# Mutations in a minibinder against tRNA-Val4

Target protein, designated tRNA-Val4: MKYTYEFFQGPFNLLMIKLPENISLVGEFLENDIQNSDGVFWLSRINKVLSDEIDSLKLCGNSCDLEIRNDFTNITHRYIEDENISCNIETDELKNLILVWVKEIEKHKK

Starting minibinder, 93 residues: SDEPMYRLVLRAGGREHVVIAPQSLINFAVRVFDRVQALRMALRGDPDLPAPIEMEVEQVEGATDDDVDQETYDEFMRILFKQKRQLEELLAR

The two are predicted to dock like this:
């Protein structure tokens, strides 16, 4: 994986992820838009773009809008009003981060 | 289409905001509010802690999708995420 990450837990078992500043918005996306079994939906769609079954895809989560391309994904937050309302991340690296996030939330299910 | 409808009240900065929203929008707003409250607890006693936000949710009968004010809901969410970002910045220093 290209990007380092760290899981940590806030009060009341809030699972959080710390990411490099230039992709910190990916942390917002994971924390806000991927809960329970949502990862299956997102991974399925990303894999269709990575395999060239679909050229590109626009998807909306609860807080973020994603434009998924084979090489890069743009993530835009609908509710943040500062200059860091969007970021770009390699689509294969986004997939890797979703996989580690889904694994971590599954560990805390019990 | 037959989602339960709720009245959502948010109080921040001495102002009150009220919106009717379906359960799916309410569920997300409550989850973000709970994250804000958890962050506030982690920062209790910090002199830079912003003023608290109050939220109330009550199911309403007879409301429909036409009663939903998406612009006001989006304003609620911007208020919640503004404080969430402020608290995260405090936590990081």
């Amino acid at each position: 994986m290209k990007y380092t990450y760290e899981f940590f837990q806030g009060p009341f078992n809030l699972l959080m992820i710390k990411l490099p500043e230039n992709i910190s918005l990916v942390g917002e996306f994971l924390e806000n838009d991927i809960q329970n079994s949502d990862g299956v939906f997102w991974l399925s769609r990303i894999n269709k773009v990575l395999s060239d079954e679909i050229d590109s895809l626009k998807l909306c989560g609860n807080s973020c809008d994603l434009e998924i391309r084979n090489d890069f994904t743009n993530i835009t937050h609908r509710y943040i009003e500062d200059e860091n309302i969007s970021c770009n991340i390699e689509t294969d690296e986004l997939k890797n981060l979703i996989l580690v996030w889904v694994k971590e939330i599954e560990k805390h299910k019990k | 289409s037959d989602e339960p409808m709720y009245r959502l009240v948010l109080r921040a900065g001495g102002r009150e905001h009220v919106v009717i929203a379906p359960q799916s929008l309410i569920n997300f707003a409550v989850r973000v509010f709970d994250r804000v409250q958890a962050l506030r607890m982690a920062l209790r006693g910090d002199p830079d802690l912003p003023a608290p936000i109050e939220m109330e949710v009550e199911q309403v009968e007879g409301a429909t999708d036409d009663d939903v004010d998406q612009e006001t809901y989006d304003e609620f969410m911007r208020i919640l995420f503004k404080q969430k970002r402020q608290l995260e910045e405090l936590l990081a220093r």

Two binder helices covered the site. Helix 1 lay against target residues P11, F12 and L14 and a more polar patch formed by N32, N62 and S63. Helix 2 met target H77, the stretch from Y79 to D82, and a helix bearing the acidic E28 and E31. All structures and binding effects described here were computed, not measured.

## L39F

The first mutant replaced L39, a helix 1 residue with no stable target contact. It was predicted to strengthen binding and became the best design so far. F39 rested against target P11, L14 and M16, suggesting that the ring reached a hydrophobic surface that leucine could not.

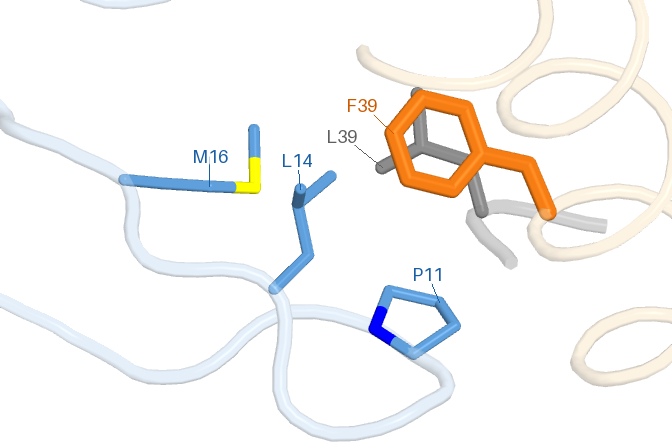
L39F near target P11, L14 and M16, with the old side chain gray, the new one orange and target residues blue. The close-ups each come from a single predicted structure, whose polar contacts are dashed; only those that persist from model to model count as bonds in the text.

## R31F + L91M

Binder R31, in helix 1, hydrogen-bonded to the backbone of target N32, while L91, in helix 2, touched target P11. The double mutant was superior by the score, and both mutations were carried forward with L39F. F31 lay against target N32 and Q35, and M91 stayed on P11, although binder R35 lost hydrogen bonds to target N32 and the E31 backbone. Aromatic packing against the amides may have outweighed these losses, but neither mutation was tested alone.

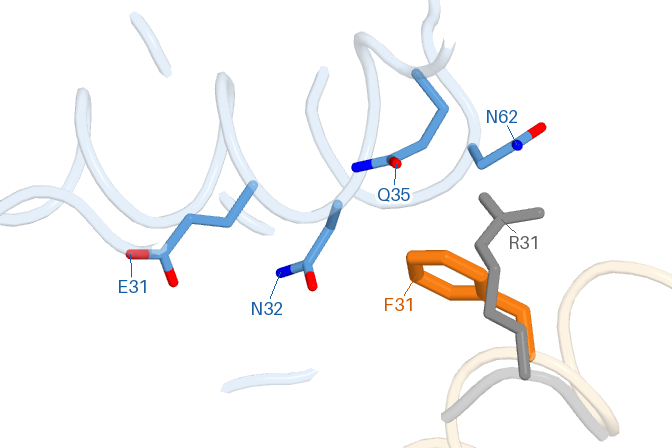
R31F beside target E31, N32, Q35 and N62.

## E89R

This mutation reversed the charge at a helix 2 position that made no lasting target contact. Predicted binding was essentially unchanged, and E89 was retained. The arginine only grazed target D82, perhaps too lightly for their opposite charges to matter.

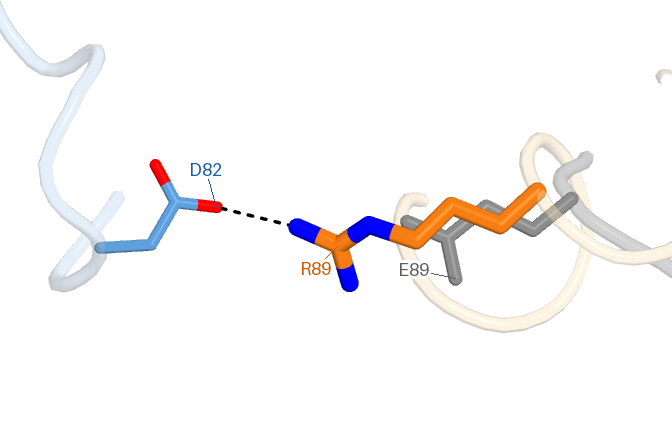
E89R and target D82.

## F81Q

On helix 2, F81 sat against target N32, H77 and Y79. Glutamine here was predicted to weaken binding and was not kept. It held only the H77 contact, so the broad phenyl ring was probably needed to span this patch.

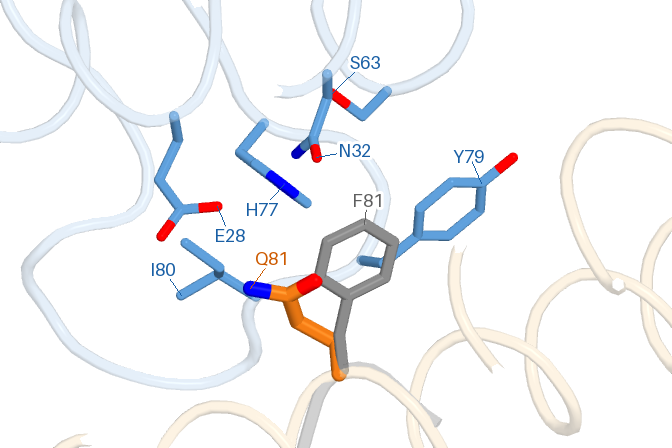
F81Q among target E28, N32, S63, H77, Y79 and I80.

## A38L

The methyl group of A38, in helix 1, touched target F12. The leucine mutant scored about level with the best design so far, which stayed in place. L38 also met F12, and binder F39 regained a contact with target L14, but the added bulk apparently offered little.

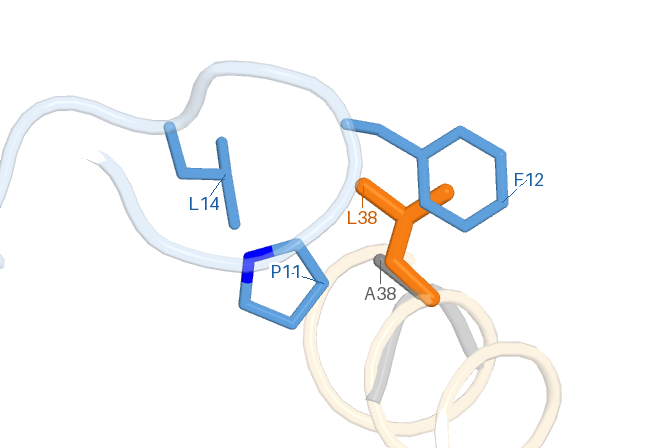
A38L near target P11, F12 and L14.

## F31T + R35A

Two helix 1 residues were shortened: F31, which contacted target N32 and Q35, and R35, which lay on target L14. The mutant was inferior by the score and was set aside. T31 merely brushed Q35, A35 scarcely reached L14, and binder M91 lost target P11. Reduced packing was the likely cause, though it could not be assigned to either mutation.

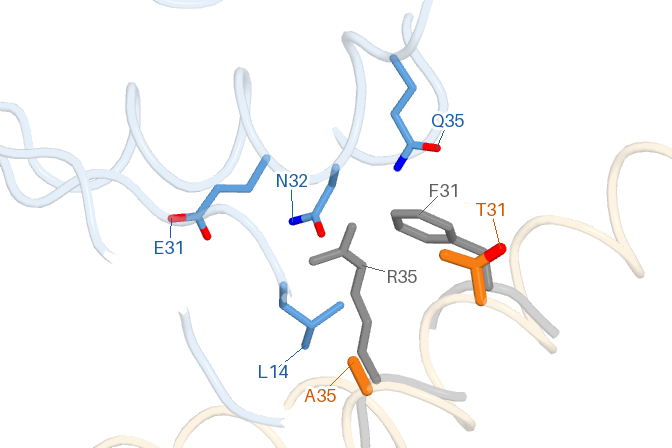
F31T + R35A with target L14, E31, N32 and Q35.

## A38S + R78T

Binder A38 touched target F12, while R78, in helix 2, lay against target Y79 and E81 and formed a salt bridge with the latter. Predicted binding hardly moved, and neither mutation was adopted. S38 still met F12, whereas T78 kept only its packing against E81. The salt bridge therefore appeared dispensable in this pairing.

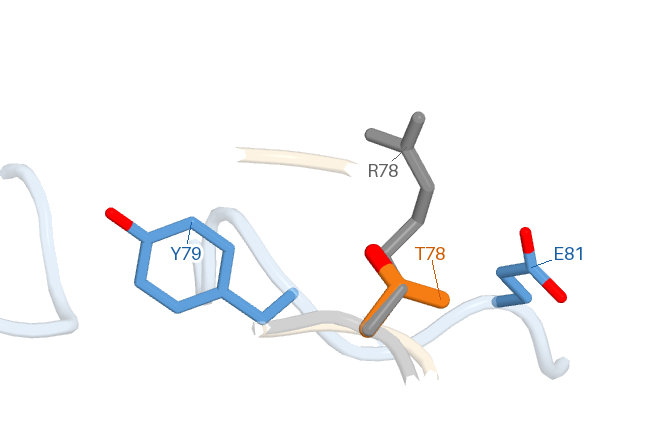
R78T beside target Y79 and E81.

## D74L + R85K

In helix 2, D74 touched target Y79, and R85 contacted target I80 while forming a salt bridge with D82. The mutant scored much like the best design so far and did not replace it. L74 remained on Y79, which binder F28 now also reached, and K85 kept the salt bridge but lost I80. The replacements seemed to do much the same work as the originals.

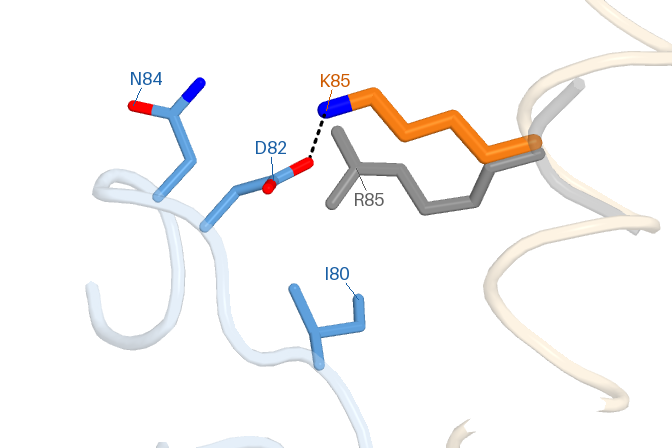
R85K near target I80, D82 and N84.

## F39L + R78H

Binder F39 covered target P11 and M16, and binder R78 engaged target Y79 and E81. Changing both was predicted to impair binding severely, and the pair was discarded. L39 had no stable contact, binder M91 left P11, and binder E89 came near the like-charged target D82. H78 still touched both partners, exchanging the salt bridge for hydrogen bonds to E81 and the Y79 backbone. The earlier L39F result pointed to the missing ring, although histidine may have added to the cost.

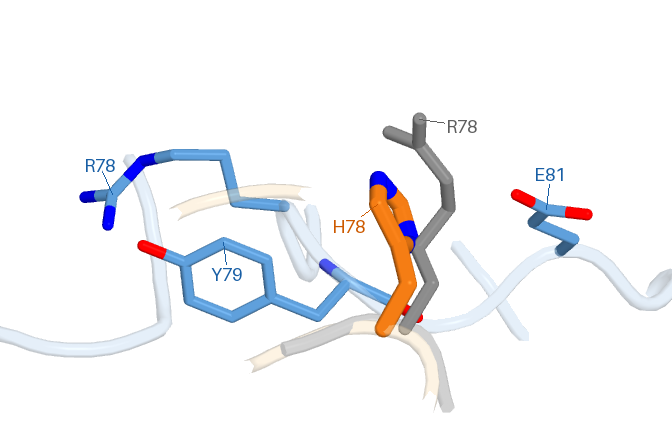
Binder mutation R78H with the target's own R78, Y79 and E81.

## F28Q + Y73M

F28, in helix 1, nestled against target N32, N62 and S63, whereas Y73, in helix 2, only skimmed target Y79. This mutant was far inferior by the score and was dropped. Q28 retained just N62, and M73 made no persistent contact. The more extensive packing lost at position 28 was the likelier explanation, but the two effects were not separated.

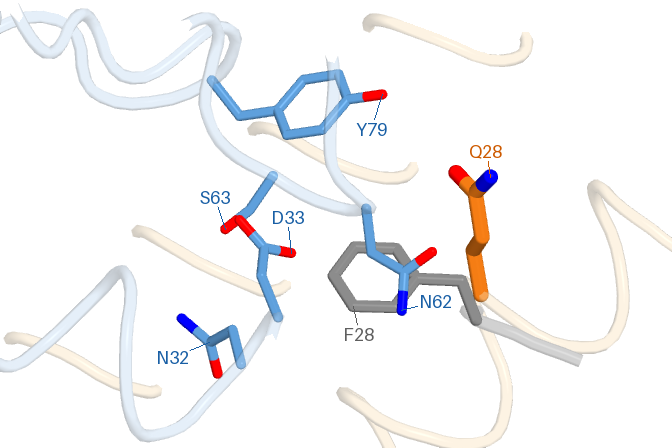
F28Q among target N32, D33, N62, S63 and Y79.

## D74N

This mutation removed the charge from binder D74, which rested on target Y79. It was neutral by the score and was not carried forward. Asparagine made the same contact, suggesting that the charge mattered little there.

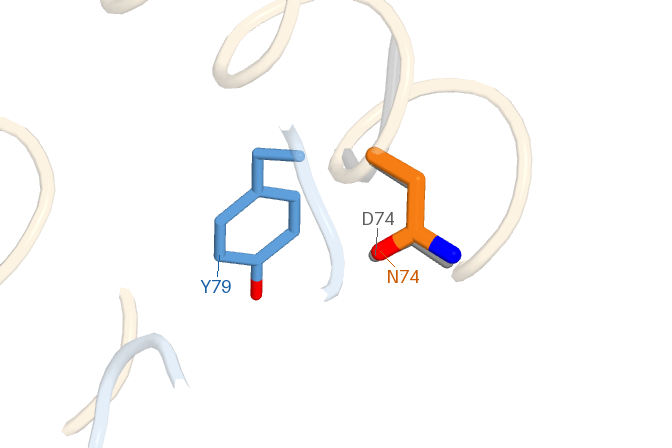
D74N and target Y79.

## F28W + R78H

Binder F28 occupied the target patch of N32, N62 and S63, while binder R78 lay along target Y79 and E81. The mutant was predicted to weaken binding greatly and was rejected. W28 kept the patch, added Y79 and hydrogen-bonded to the N62 backbone. H78 lost the salt bridge but touched E81 and hydrogen-bonded to the Y79 backbone, and binder R35 gained a hydrogen bond to the target E31 backbone. These contacts did not explain so large a decline.

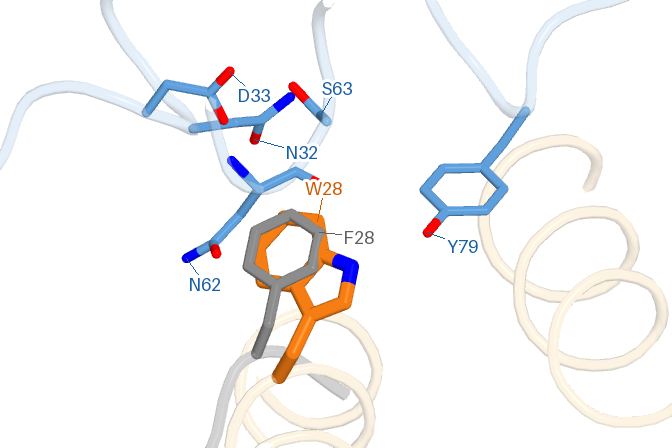
F28W with target N32, D33, N62, S63 and Y79.

## F31E + R85Y

Binder F31 lay on target N32 and Q35, and binder R85 engaged target I80 and D82. Together the mutations were predicted to impair binding, and neither was kept. The new glutamate hardly reached Q35. Y85 gave up the salt bridge but packed against target E28 and I80 and hydrogen-bonded to E28 and H77, while binder R35 bonded to the target E31 backbone. Losing the ring at position 31 may have masked any benefit from tyrosine.

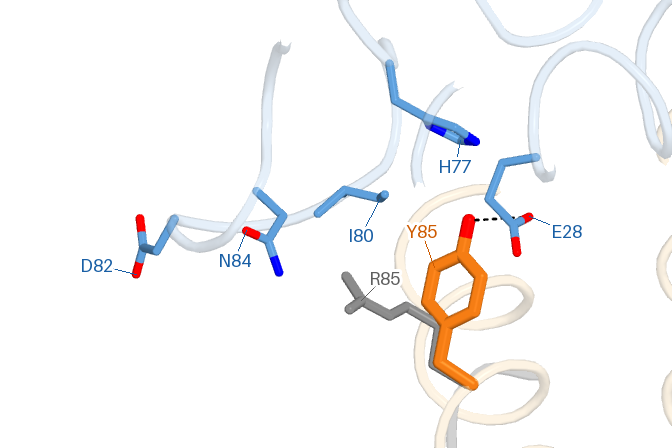
R85Y among target E28, H77, I80, D82 and N84.

## F31S + R78A

Small residues replaced binder F31, which touched target N32 and Q35, and binder R78, which touched target Y79 and E81. The mutant scored far below the best design so far and was abandoned. S31 had no dependable contact, and A78 only brushed its former partners. Stripping packing from both helices at once probably accounted for the drop.

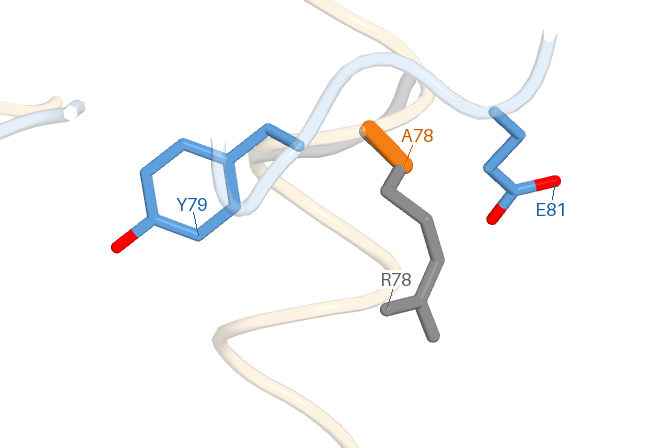
R78A beside target Y79 and E81.

## M77L + Q86E

On helix 2, M77 leaned on target Y79, while Q86 had no regular target partner. Predicted binding stayed about the same, and the original residues were retained. L77 still met Y79 and E86 remained unengaged, consistent with one hydrophobic side chain standing in for another.

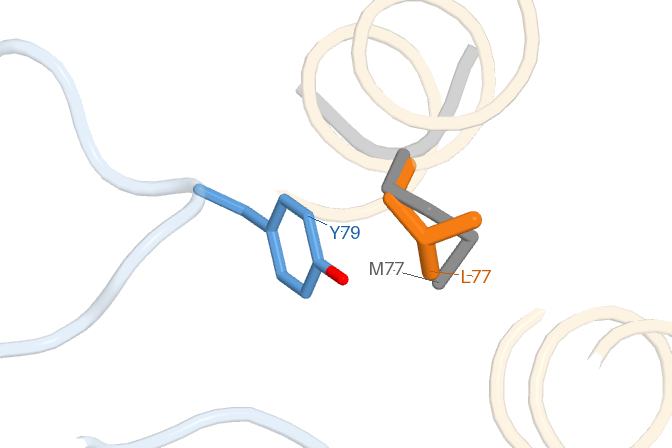
M77L and target Y79.

## D74I + R85S

Binder D74 contacted target Y79, and binder R85 reached target I80 and D82. The score showed no appreciable change, so the best design so far stood. I74 packed against Y79, as binder F28 now did, while S85 lost contact with the target. Either the arginine contributed little or the packing around Y79 compensated for its loss.

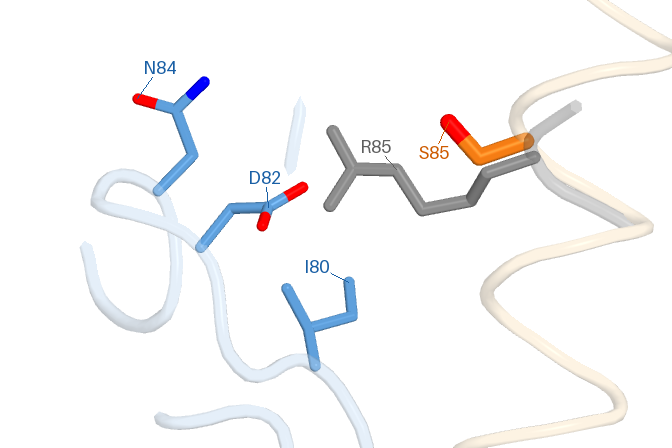
R85S near target I80, D82 and N84.

## F28T + F39I

Branched side chains replaced two helix 1 residues: F28, which met target N32, N62 and S63, and F39, which covered target P11 and M16. The mutant was predicted to weaken binding sharply, and neither mutation was retained. T28 touched and hydrogen-bonded to N62 alone, and I39 scarcely reached P11 and M16, although binder M91 picked up M16. The shorter side chains probably could not cover the surfaces that the rings had occupied.

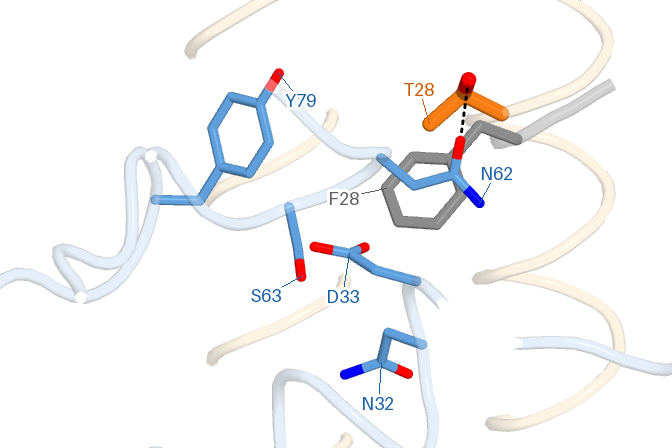
F28T among target N32, D33, N62, S63 and Y79.

## F76I + R85F

In helix 2, F76 made no sustained target contact, while R85 touched target I80 and paired with the charge of D82. This mutant was predicted to improve binding, and both mutations were kept. I76 also stayed off the target, and F85 traded the salt bridge for packing against target E28 as well as I80. A ring may have suited I80 and the aliphatic part of E28, although an indirect effect of F76I could not be excluded.

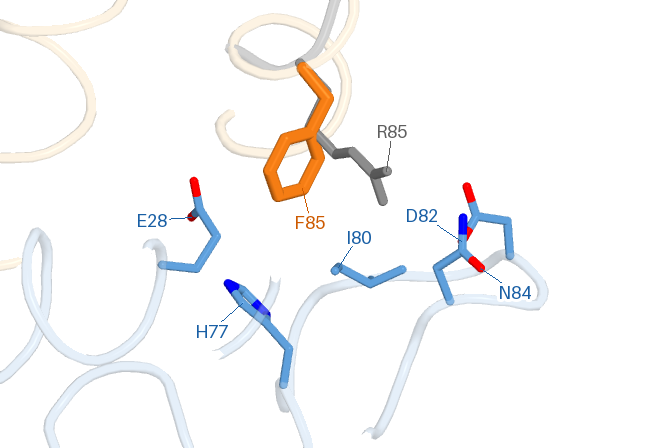
R85F with target E28, H77, I80, D82 and N84.

## R31F + L39F + F76I + R85F + L91M

The best design overall combined these five mutations. It was far superior to the start by the score, and its interface was predicted with confidence.

Final minibinder: SDEPMYRLVLRAGGREHVVIAPQSLINFAVFVFDRVQAFRMALRGDPDLPAPIEMEVEQVEGATDDDVDQETYDEIMRILFKQKFQLEELMAR

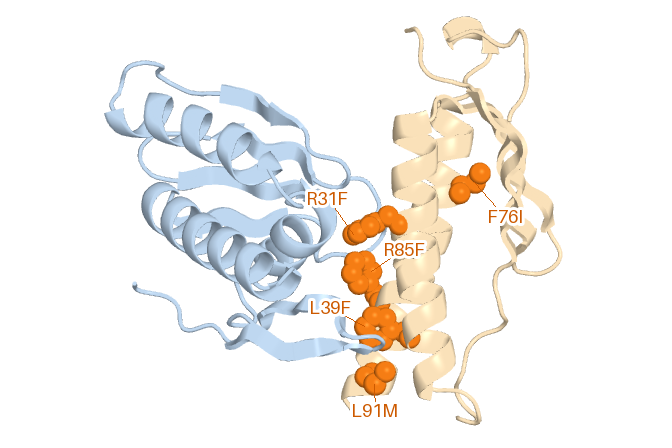
The whole final complex, with the target pale blue, the binder pale orange and side chains that differ from the start shown as orange spheres.

## What the predictions favored

The predictions favored aromatic packing from both binder helices, even against polar parts of this target. On helix 1, this meant phenylalanine at position 28 against target N32, N62 and S63, at 31 against N32 and Q35, and at 39 against P11 and M16. On helix 2, it meant F81 across target N32, S63, H77 and Y79, and probably F85 against E28 and I80. Single mutations supported binder F39 and F81 directly, whereas the evidence for the others came from pairs.

The binder's salt bridges to target E81 and D82 appeared less important, and binder positions 38, 74, 77, 86 and 89 tolerated the replacements tried. Position 78 accepted threonine, but histidine and alanine occurred only in pairs that scored far worse. The clearest changes to avoid were smaller or polar side chains at binder positions 28, 31, 39 and 81. Greater size was no guarantee, since the mutant with tryptophan at 28 also scored poorly, leaving phenylalanine as the favored residue at all four.